The target is an mRNA interferase from the bacterial candidate phyla.

Target sequence: MEIKRGEVYTVDLIEKDAKGMEISKKRPAVVVQADEWNKRLPSTIVVPTTSYRPTYVSAGTVVLGEGEINLEKDSTLLFSQMRSIDKGRLEKRVGKVSAGKMKEIDKALSLTLGLTPLD

Starting binder: SELKKLLDKLDEVNEELFGGKKYKNEEELKKAFKKFLDDFEKDVEKLEDKKIAKKLKKLIKEIREDAKENKDFSEIKDMFISIVEFVIFLLLLQ

Co-folded model of the target and the binder:
């Protein structure tokens, strides 16, 4: 399975021991791991979605619109739920985010990880 | 700041809703979540920064609309996490 950064897959996040604010359930997730790592490692890093439907977006919130990829409804990325997963948990490829959306994701990732903001 | 105080209250709600307490069914959790939204909106209306209050009121309105659908435990948790992340981003980006 060839996986690229910015692609969106349905991911199996069902875990027996999910705790606290950890999410579960099968859902779309965006691949955010760099492609040299995706090519060579058995795991990848994803940011999962939720089916929340915002009509207003703060500067850090990232929404994947129904028309941007093959989603049934608008979805919001949950950056606090970012995690490494085995590639075997990636099921159906549902699309790829635009370059502009990826810039939004990059900014939100930097904020989430406490990194120096990108210009 | 008032956003940090709001986040401190959200920490308490997180423990109340998801901190090991087991609801008998999804209807019980939905009632607790609706009460939370009512209380949160009151806190938001008291914010001194009216631009932030407007943004948060719009978020609450959208979450109420989404919550009208049949939601399971996982989806309600997702909505709560979305609120927390939204407030954190507001704090960080001012």
């Amino acid at each position: 399975m060839e996986i690229k950064r910015g692609e969106v897959y349905t991911v199996d996040l069902i875990e027996k021991d999910a705790k606290g604010m950890e999410i579960s359930k099968k859902r779309p997730a965006v691949v955010v791991q760099a492609d040299e790592w995706n090519k060579r490692l058995p795991s990848t890093i994803v940011v999962p979605t939720t089916s929340y439907r915002p009509t207003y977006v703060s500067a850090g919130t990232v929404v994947l619109g129904e028309g941007e990829i093959n989603l049934e409804k608008d979805s919001t990325l949950l950056f606090s739920q970012m995690r490494s997963i085995d590639k075997g948990r990636l099921e159906k490829r549902v699309g790829k985010v635009s370059a502009g959306k990826m810039k939004e994701i990059d900014k939100a990732l930097s904020l989430t990880l406490g990194l120096t903001p990108l210009d | 700041s008032e956003l940090k105080k709001l986040l401190d209250k959200l920490d308490e709600v997180n423990e109340e809703l998801f901190g090991g307490k087991k609801y008998k069914n999804e209807e019980e959790l939905k009632k607790a979540f609706k009460k939370f939204l009512d209380d949160f909106e009151k806190d938001v209306e008291k914010l001194e920064d009216k631009k932030i209050a407007k943004k948060l009121k719009k978020l609450i309105k959208e979450i109420r609309e989404d919550a009208k659908e049949n939601k399971d435990f996982s989806e309600i948790k997702d909505m709560f996490i979305s609120i927390v992340e939204f407030v954190i981003f507001l704090l960080l980006l001012q």

All structures and binding effects here are computed, not measured.

## Trial 1: positions 75 and 85

For the binder substitutions glutamate 75 to arginine and glutamate 85 to aspartate, predicted binding is about unchanged, so the starting design remains the running best. The shorter Asp85 still hydrogen-bonds to target Ser80 but loses the backbone bonds to Phe79 and Ser80, and Arg75 sits near the like-charged target Arg27. The binder also shifts, bringing its Tyr23 and Phe73 against target Ala18, which may compensate.

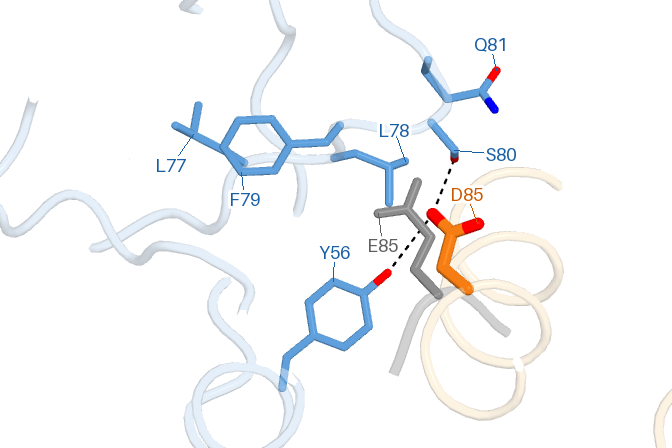
Glutamate 85 (gray) to aspartate (orange), with target residues including Leu78, Phe79 and Ser80 in blue. Dashes in these pictures mark polar contacts in a single prediction; the text counts only contacts that most of the models share.

## Trial 2: positions 75 and 82

The short version for glutamate 75 to threonine plus serine 82 to phenylalanine: better predicted binding, and both carry forward. In helix 4, Ser82 only grazes the target, whereas Phe82, in a shifted pose, nestles against target Tyr52, Pro54, Thr61, Thr76 and Leu78. Covering this largely nonpolar patch is a plausible source of the gain, though Thr75, which just brushes target Lys25, may contribute.

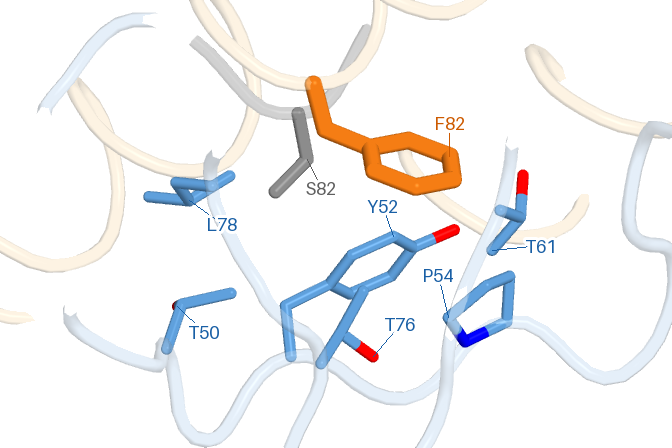
Serine 82 to phenylalanine, with target Tyr52, Pro54 and Leu78.

## Trial 3: positions 22, 23 and 85

Between the running best and a variant with lysine 22 to glutamine, tyrosine 23 to threonine and glutamate 85 to tryptophan, the predicted better binder is the running best, by far. The variant cannot be placed reliably. Tryptophan presumably cannot replace Glu85's hydrogen bonds to target Phe79 and Ser80, and the loop substitutions may disturb contact with target Ala18 and Lys19.

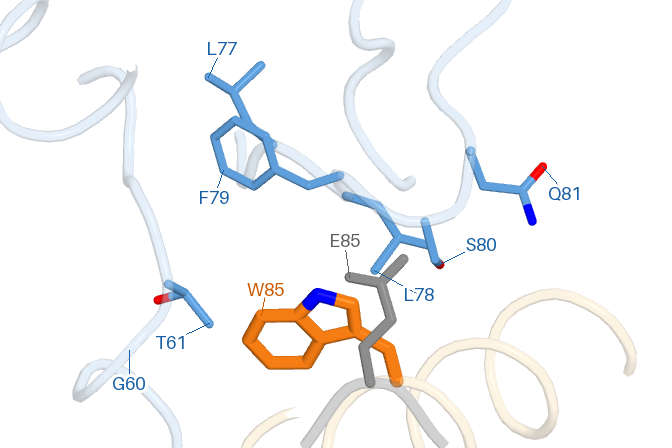
Glutamate 85 to tryptophan, with target Leu78, Phe79 and Ser80.

## Trial 4: positions 55, 73 and 86

Per the model, combining lysine 55 to phenylalanine, phenylalanine 73 to glutamine and phenylalanine 86 to tryptophan probably impairs recognition severely. No trustworthy complex emerges. Glutamine removes the ring lying along target Lys16 to Ala18, and the bulkier residues at 55 and 86 might crowd target Tyr56.

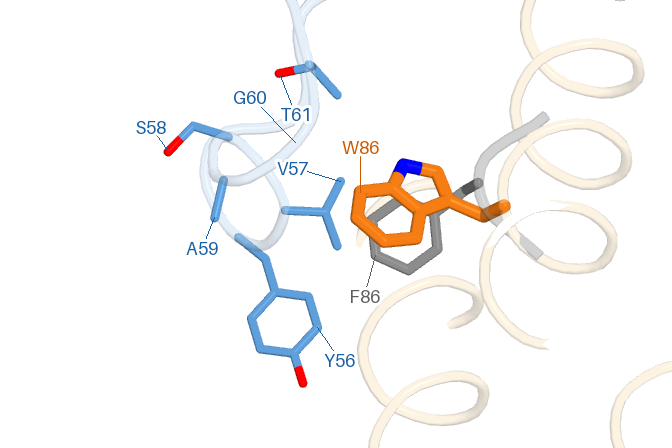
Phenylalanine 86 to tryptophan, with target Tyr56, Val57 and Ser58.

## Trial 5: positions 21, 62 and 86

With lysine 21 to arginine, glutamate 62 to lysine and phenylalanine 86 to tyrosine in place, predicted binding falls. Glu62 in helix 3 hydrogen-bonds to target Thr55 and the Tyr56 backbone. Lysine cannot act as an acceptor and instead rests on target Tyr52, a likely cost. Tyr86 makes only glancing contact, and position 21 stays peripheral.

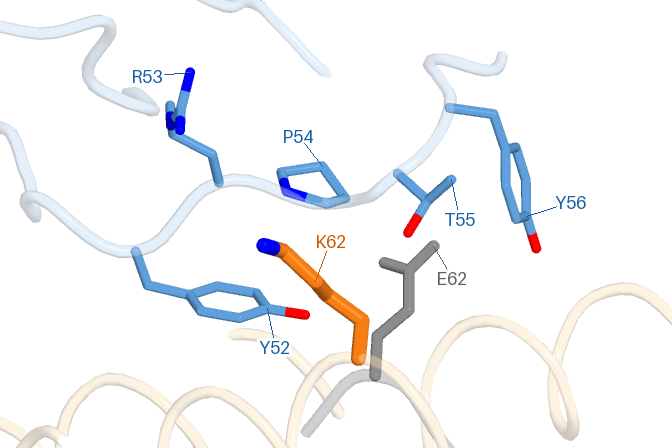
Glutamate 62 to lysine, with target Tyr52, Thr55 and Tyr56.

## Trial 6: positions 63 and 86

After isoleucine 63 to methionine and phenylalanine 86 to tyrosine, the binder is expected to bind tighter, and both substitutions are kept. Met63 lies against target Tyr52, as isoleucine does. Tyr86 retains target Ser58 but gives up packing with Tyr56 and Val57, while binder Phe89 gains target Ala108. These contacts don't clearly explain the improvement.

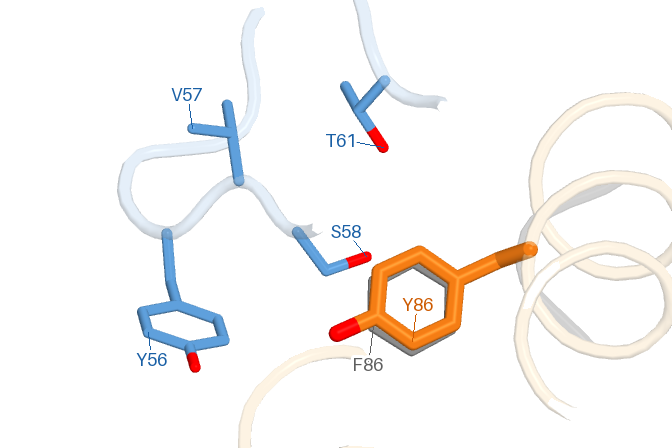
Phenylalanine 86 to tyrosine, with target Tyr56, Ser58 and Thr61.

## Trial 7: positions 22 and 93

For lysine 22 to arginine and leucine 93 to isoleucine, the computed call is roughly no change, and the running best stands. Arg22 preserves the contact with target Lys19. Ile93 holds target Ala59 but not Leu111, and binder Phe89 leaves target Ala108, so the end of helix 4 seems to tolerate some repacking.

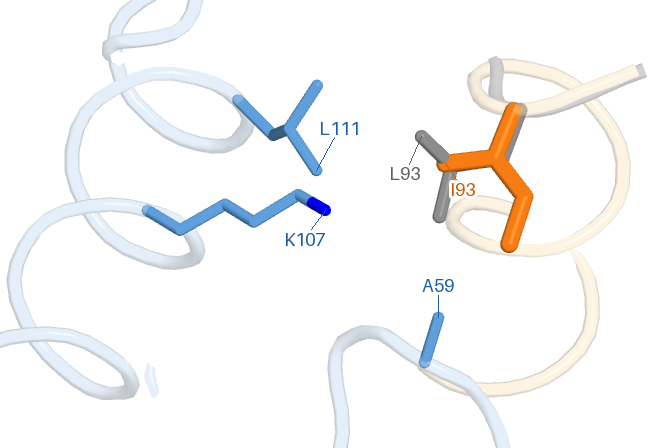
Leucine 93 to isoleucine, with target Ala59 and Leu111.

## Trial 8: positions 22, 62 and 73

In short, lysine 22 to glutamate, glutamate 62 to aspartate and phenylalanine 73 to tyrosine give worse predicted binding. Asp62 keeps the hydrogen bonds to target Thr55. The likelier problem is that positions 22 and 73 release the target stretch from Lys16 to Lys19, and binder Ser74 loses its bond to target Arg27.

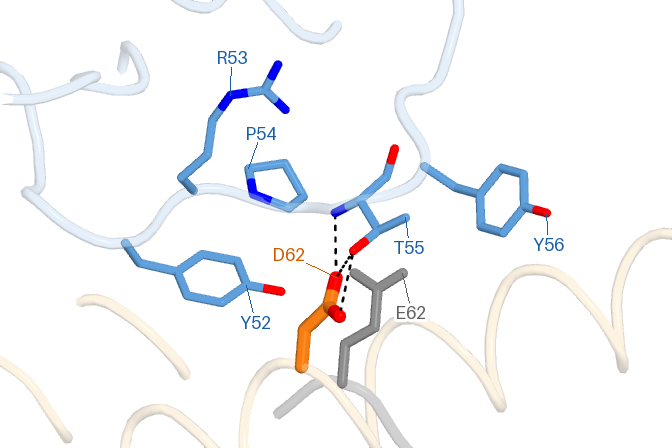
Glutamate 62 to aspartate, with target Tyr52 and Thr55.

## Trial 9: positions 22, 82 and 85

Set lysine 22 to valine, phenylalanine 82 to serine and glutamate 85 to alanine against the running best, and the prediction strongly prefers the running best. The variant has no dependable binding mode. It removes both the ring covering target Tyr52 and Leu78 and the carboxylate that bonds to target Phe79 and Ser80, probably hollowing out the interface.

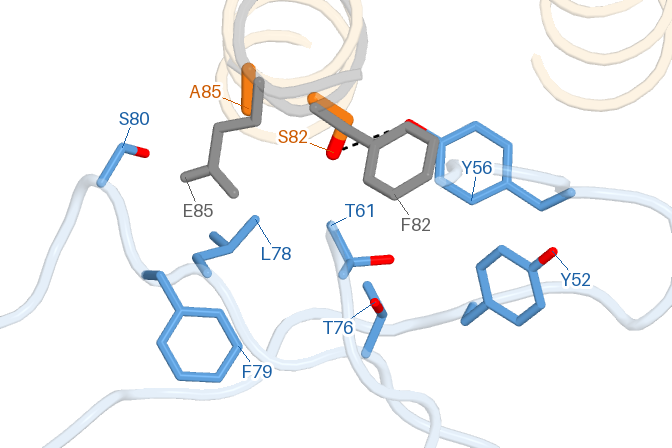
Phenylalanine 82 to serine and glutamate 85 to alanine, with target Tyr52, Leu78 and Ser80.

## Trial 10: positions 73 and 75

According to the model, phenylalanine 73 to tyrosine with threonine 75 to aspartate probably impairs recognition. Asp75 gains a salt bridge to target Lys25, but binder Tyr73, Lys22 and Tyr23 all come away from target Lys16 to Lys19. The new charge pair apparently cannot repay the lost packing and backbone hydrogen bonding.

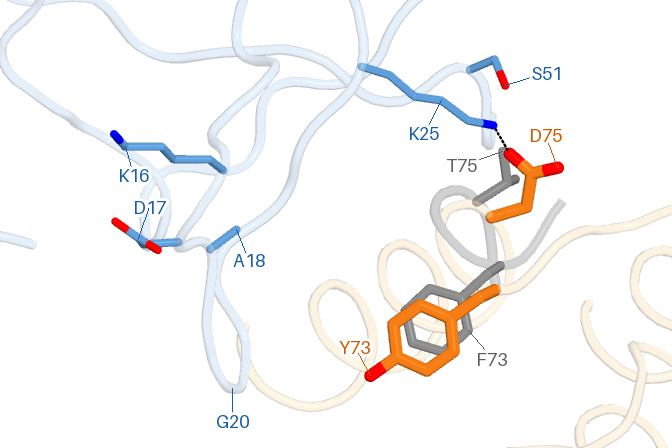
Phenylalanine 73 to tyrosine and threonine 75 to aspartate, with target Asp17, Ala18 and Lys25.

## Trial 11: positions 63 and 72

With methionine 63 to phenylalanine and aspartate 72 to threonine, modelled binding falls sharply. In the loop before helix 4, Asp72's salt bridge to target Lys25 becomes a hydrogen bond from neutral threonine. Phe63 still meets target Tyr52, though a rigid ring may fit less easily than methionine. The contacts alone don't account for so large a drop.

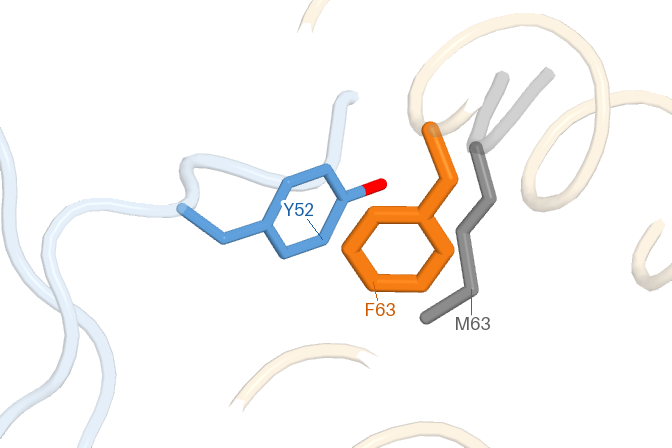
Methionine 63 to phenylalanine, with target Tyr52.

## Trial 12: positions 63 and 93

After methionine 63 to glutamine and leucine 93 to glutamate, the binder is predicted to bind more loosely. Gln63 stays on target Tyr52, while Glu93 trades packing with target Leu111 for a hydrogen bond to the Ala59 backbone. Both put polar groups at hydrophobic contacts, where shedding water may cost more than it returns.

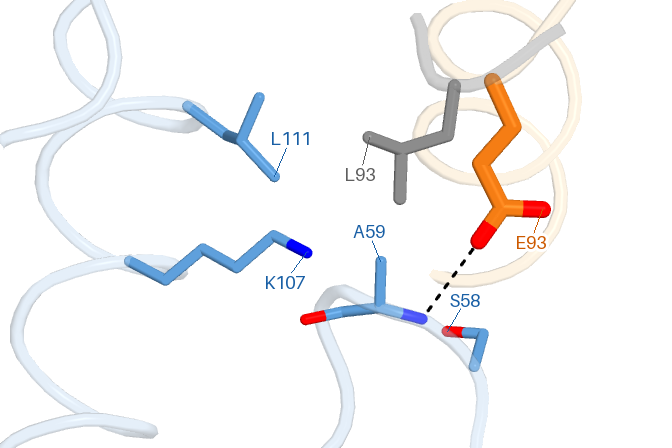
Leucine 93 to glutamate, with target Ala59 and Leu111.

## Trial 13: positions 58 and 81

For lysine 58 to arginine and isoleucine 81 to histidine, computed binding is weakened relative to the running best. Position 58 leans on target Tyr56 either way. His81 replaces isoleucine's packing against target Gln81 with a hydrogen bond, suggesting that nonpolar contact is worth more here, though neither substitution is tested alone.

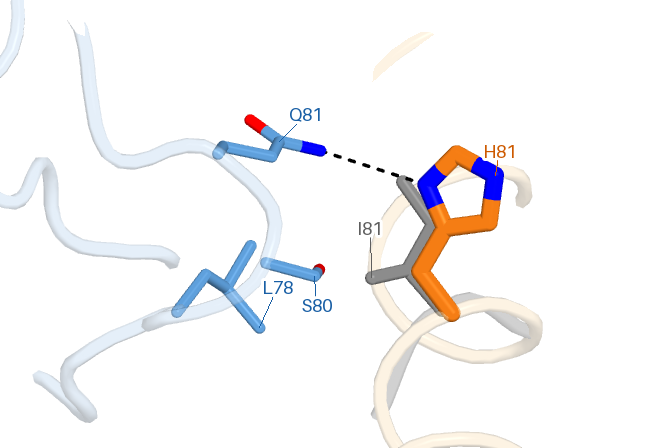
Isoleucine 81 to histidine, with target Leu78, Ser80 and Gln81.

## Trial 14: positions 73 and 93

The short version for phenylalanine 73 to tyrosine plus leucine 93 to alanine: worse expected binding. Tyr73 keeps target Asp17 and Ala18 but loses Lys16. Ala93 falls short of target Ala59 and Leu111, and binder Phe89 and Leu92 also lose contacts with the target helix. Either site could be responsible.

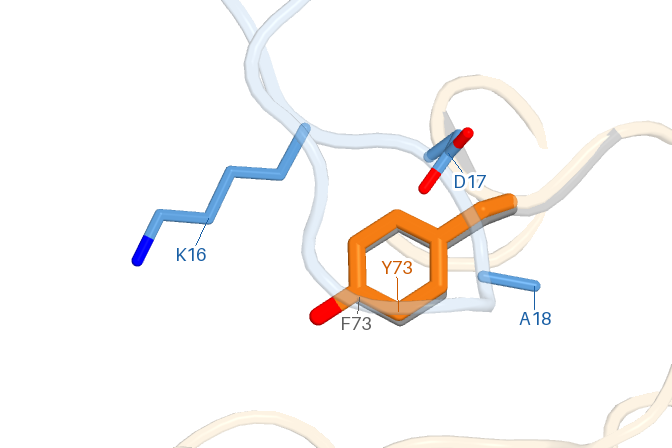
Phenylalanine 73 to tyrosine, with target Lys16, Asp17 and Ala18.

## Trial 15: positions 58, 59 and 66

Of the running best and a variant with lysine 58 to glutamine, leucine 59 to valine and aspartate 66 to glutamate, the predicted better binder is the variant, so all three carry forward. Gln58 stays on target Tyr56, while Val59 and Glu66 withdraw from target Tyr52. The benefit may be indirect, through a resettling of helix 3: binder Glu62 now lies against Tyr52, and binder Lys55 reaches Tyr56 and hydrogen-bonds to target Ser58.

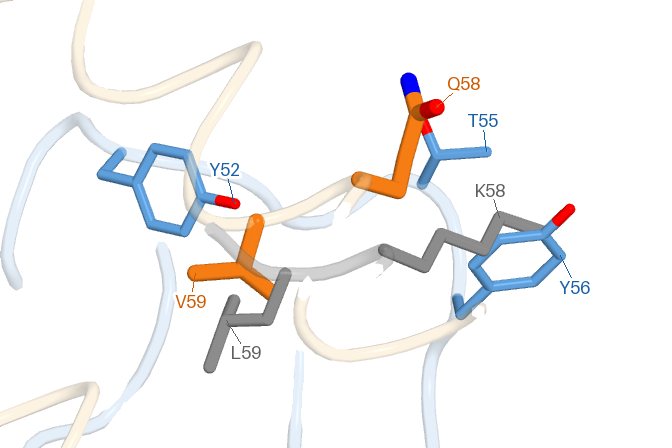
Lysine 58 to glutamine and leucine 59 to valine, with target Tyr52, Thr55 and Tyr56.

## Trial 16: positions 79 and 92

Per the model, methionine 79 to tyrosine with leucine 92 to methionine probably leaves recognition intact, and neither is adopted. Tyr79 only skims the target, and Met92 takes over leucine's contact with target Leu111. Binder Lys55 and Tyr86 lose their hydrogen bonds to target Ser58, perhaps offset by new helix 3 packing on target Tyr52 and Thr55.

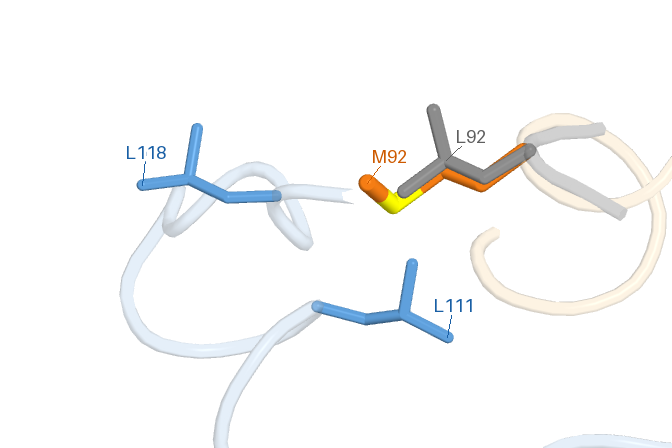
Leucine 92 to methionine, with target Leu111 and Leu118.

## Trial 17: positions 91 and 92

With leucine 91 to lysine and leucine 92 to methionine in place, predicted binding drops. Position 91 has no lasting target contact in either form, and Met92 adds target Leu118. The bonds to target Ser58 vanish again, but trial 16 tolerates that, so the contacts leave the result unexplained. Lys91 might unsettle the binder's own packing.

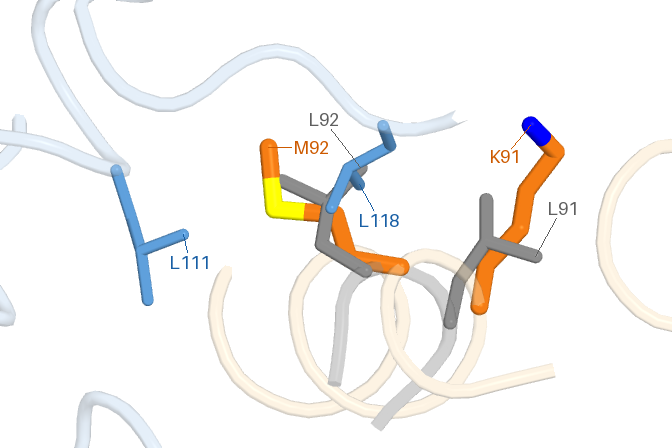
Leucine 91 to lysine and leucine 92 to methionine, with target Leu111 and Leu118.

## Trial 18: positions 58, 73 and 92

After glutamine 58 to lysine, phenylalanine 73 to tyrosine and leucine 92 to methionine, the binder is expected to bind more loosely. Each new side chain keeps its predecessor's partners. Losses elsewhere may matter: binder Lys55 and Thr75 no longer hydrogen-bond to target Ser58 and Lys25, respectively, and binder Glu62 loses its packing with target Tyr52.

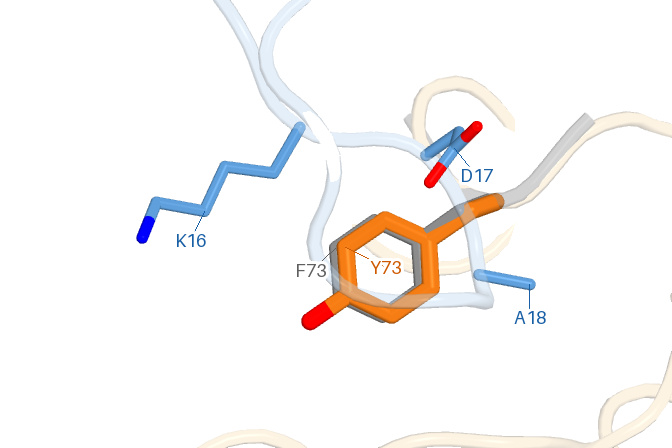
Phenylalanine 73 to tyrosine, with target Lys16, Asp17 and Ala18.

## What this target wants

The overall best comes from trial 15, with a confidently modelled interface and far better predicted binding than the start. It carries Gln58, Val59, Met63, Glu66, Thr75, Phe82 and Tyr86.

Final binder: SELKKLLDKLDEVNEELFGGKKYKNEEELKKAFKKFLDDFEKDVEKLEDKKIAKKLKQVIKEMREEAKENKDFSTIKDMFIFIVEYVIFLLLLQ

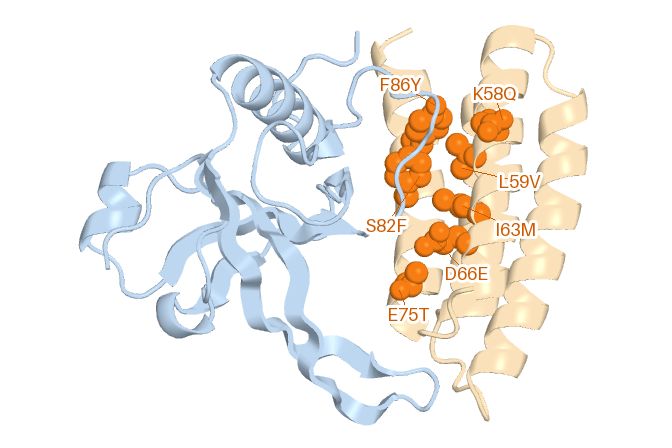
The final complex, with the target pale blue, the binder pale orange and the substituted side chains as orange spheres.

The predictions favor an interface centered on binder helix 4. An aromatic ring at 82 covers the target patch around Tyr52 and Leu78, with nonpolar Ile81 beside it. Carboxylates surround this core: Glu85 bonds to the backbone of target Phe79 and Ser80, Glu62 to target Thr55, Asp72 to target Lys25 and Asp78, never varied, to target Arg27.

At one edge, the predictions favor phenylalanine at 73, which joins binder Lys22 and Tyr23 along target Lys16 to Lys19. At the other, they favor sizable hydrophobic side chains at 89, 92 and 93 around target Leu111. Between them, flexible, nonpolar Met63 suits target Tyr52, and binder Lys55 and Tyr86 offer hydrogen bonds to target Ser58.

Because substitutions always come in groups, individual blame is tentative. Still, the predictions argue against tyrosine or glutamine at 73, lysine at 62 or 91, phenylalanine or glutamine at 63, threonine at 72, histidine at 81, serine at 82, losing the acid at 85, and a tiny or charged residue at 93. More broadly, they disfavor giving up established packing for a new hydrogen bond or salt bridge at 73, 81 and 93 or their neighbors.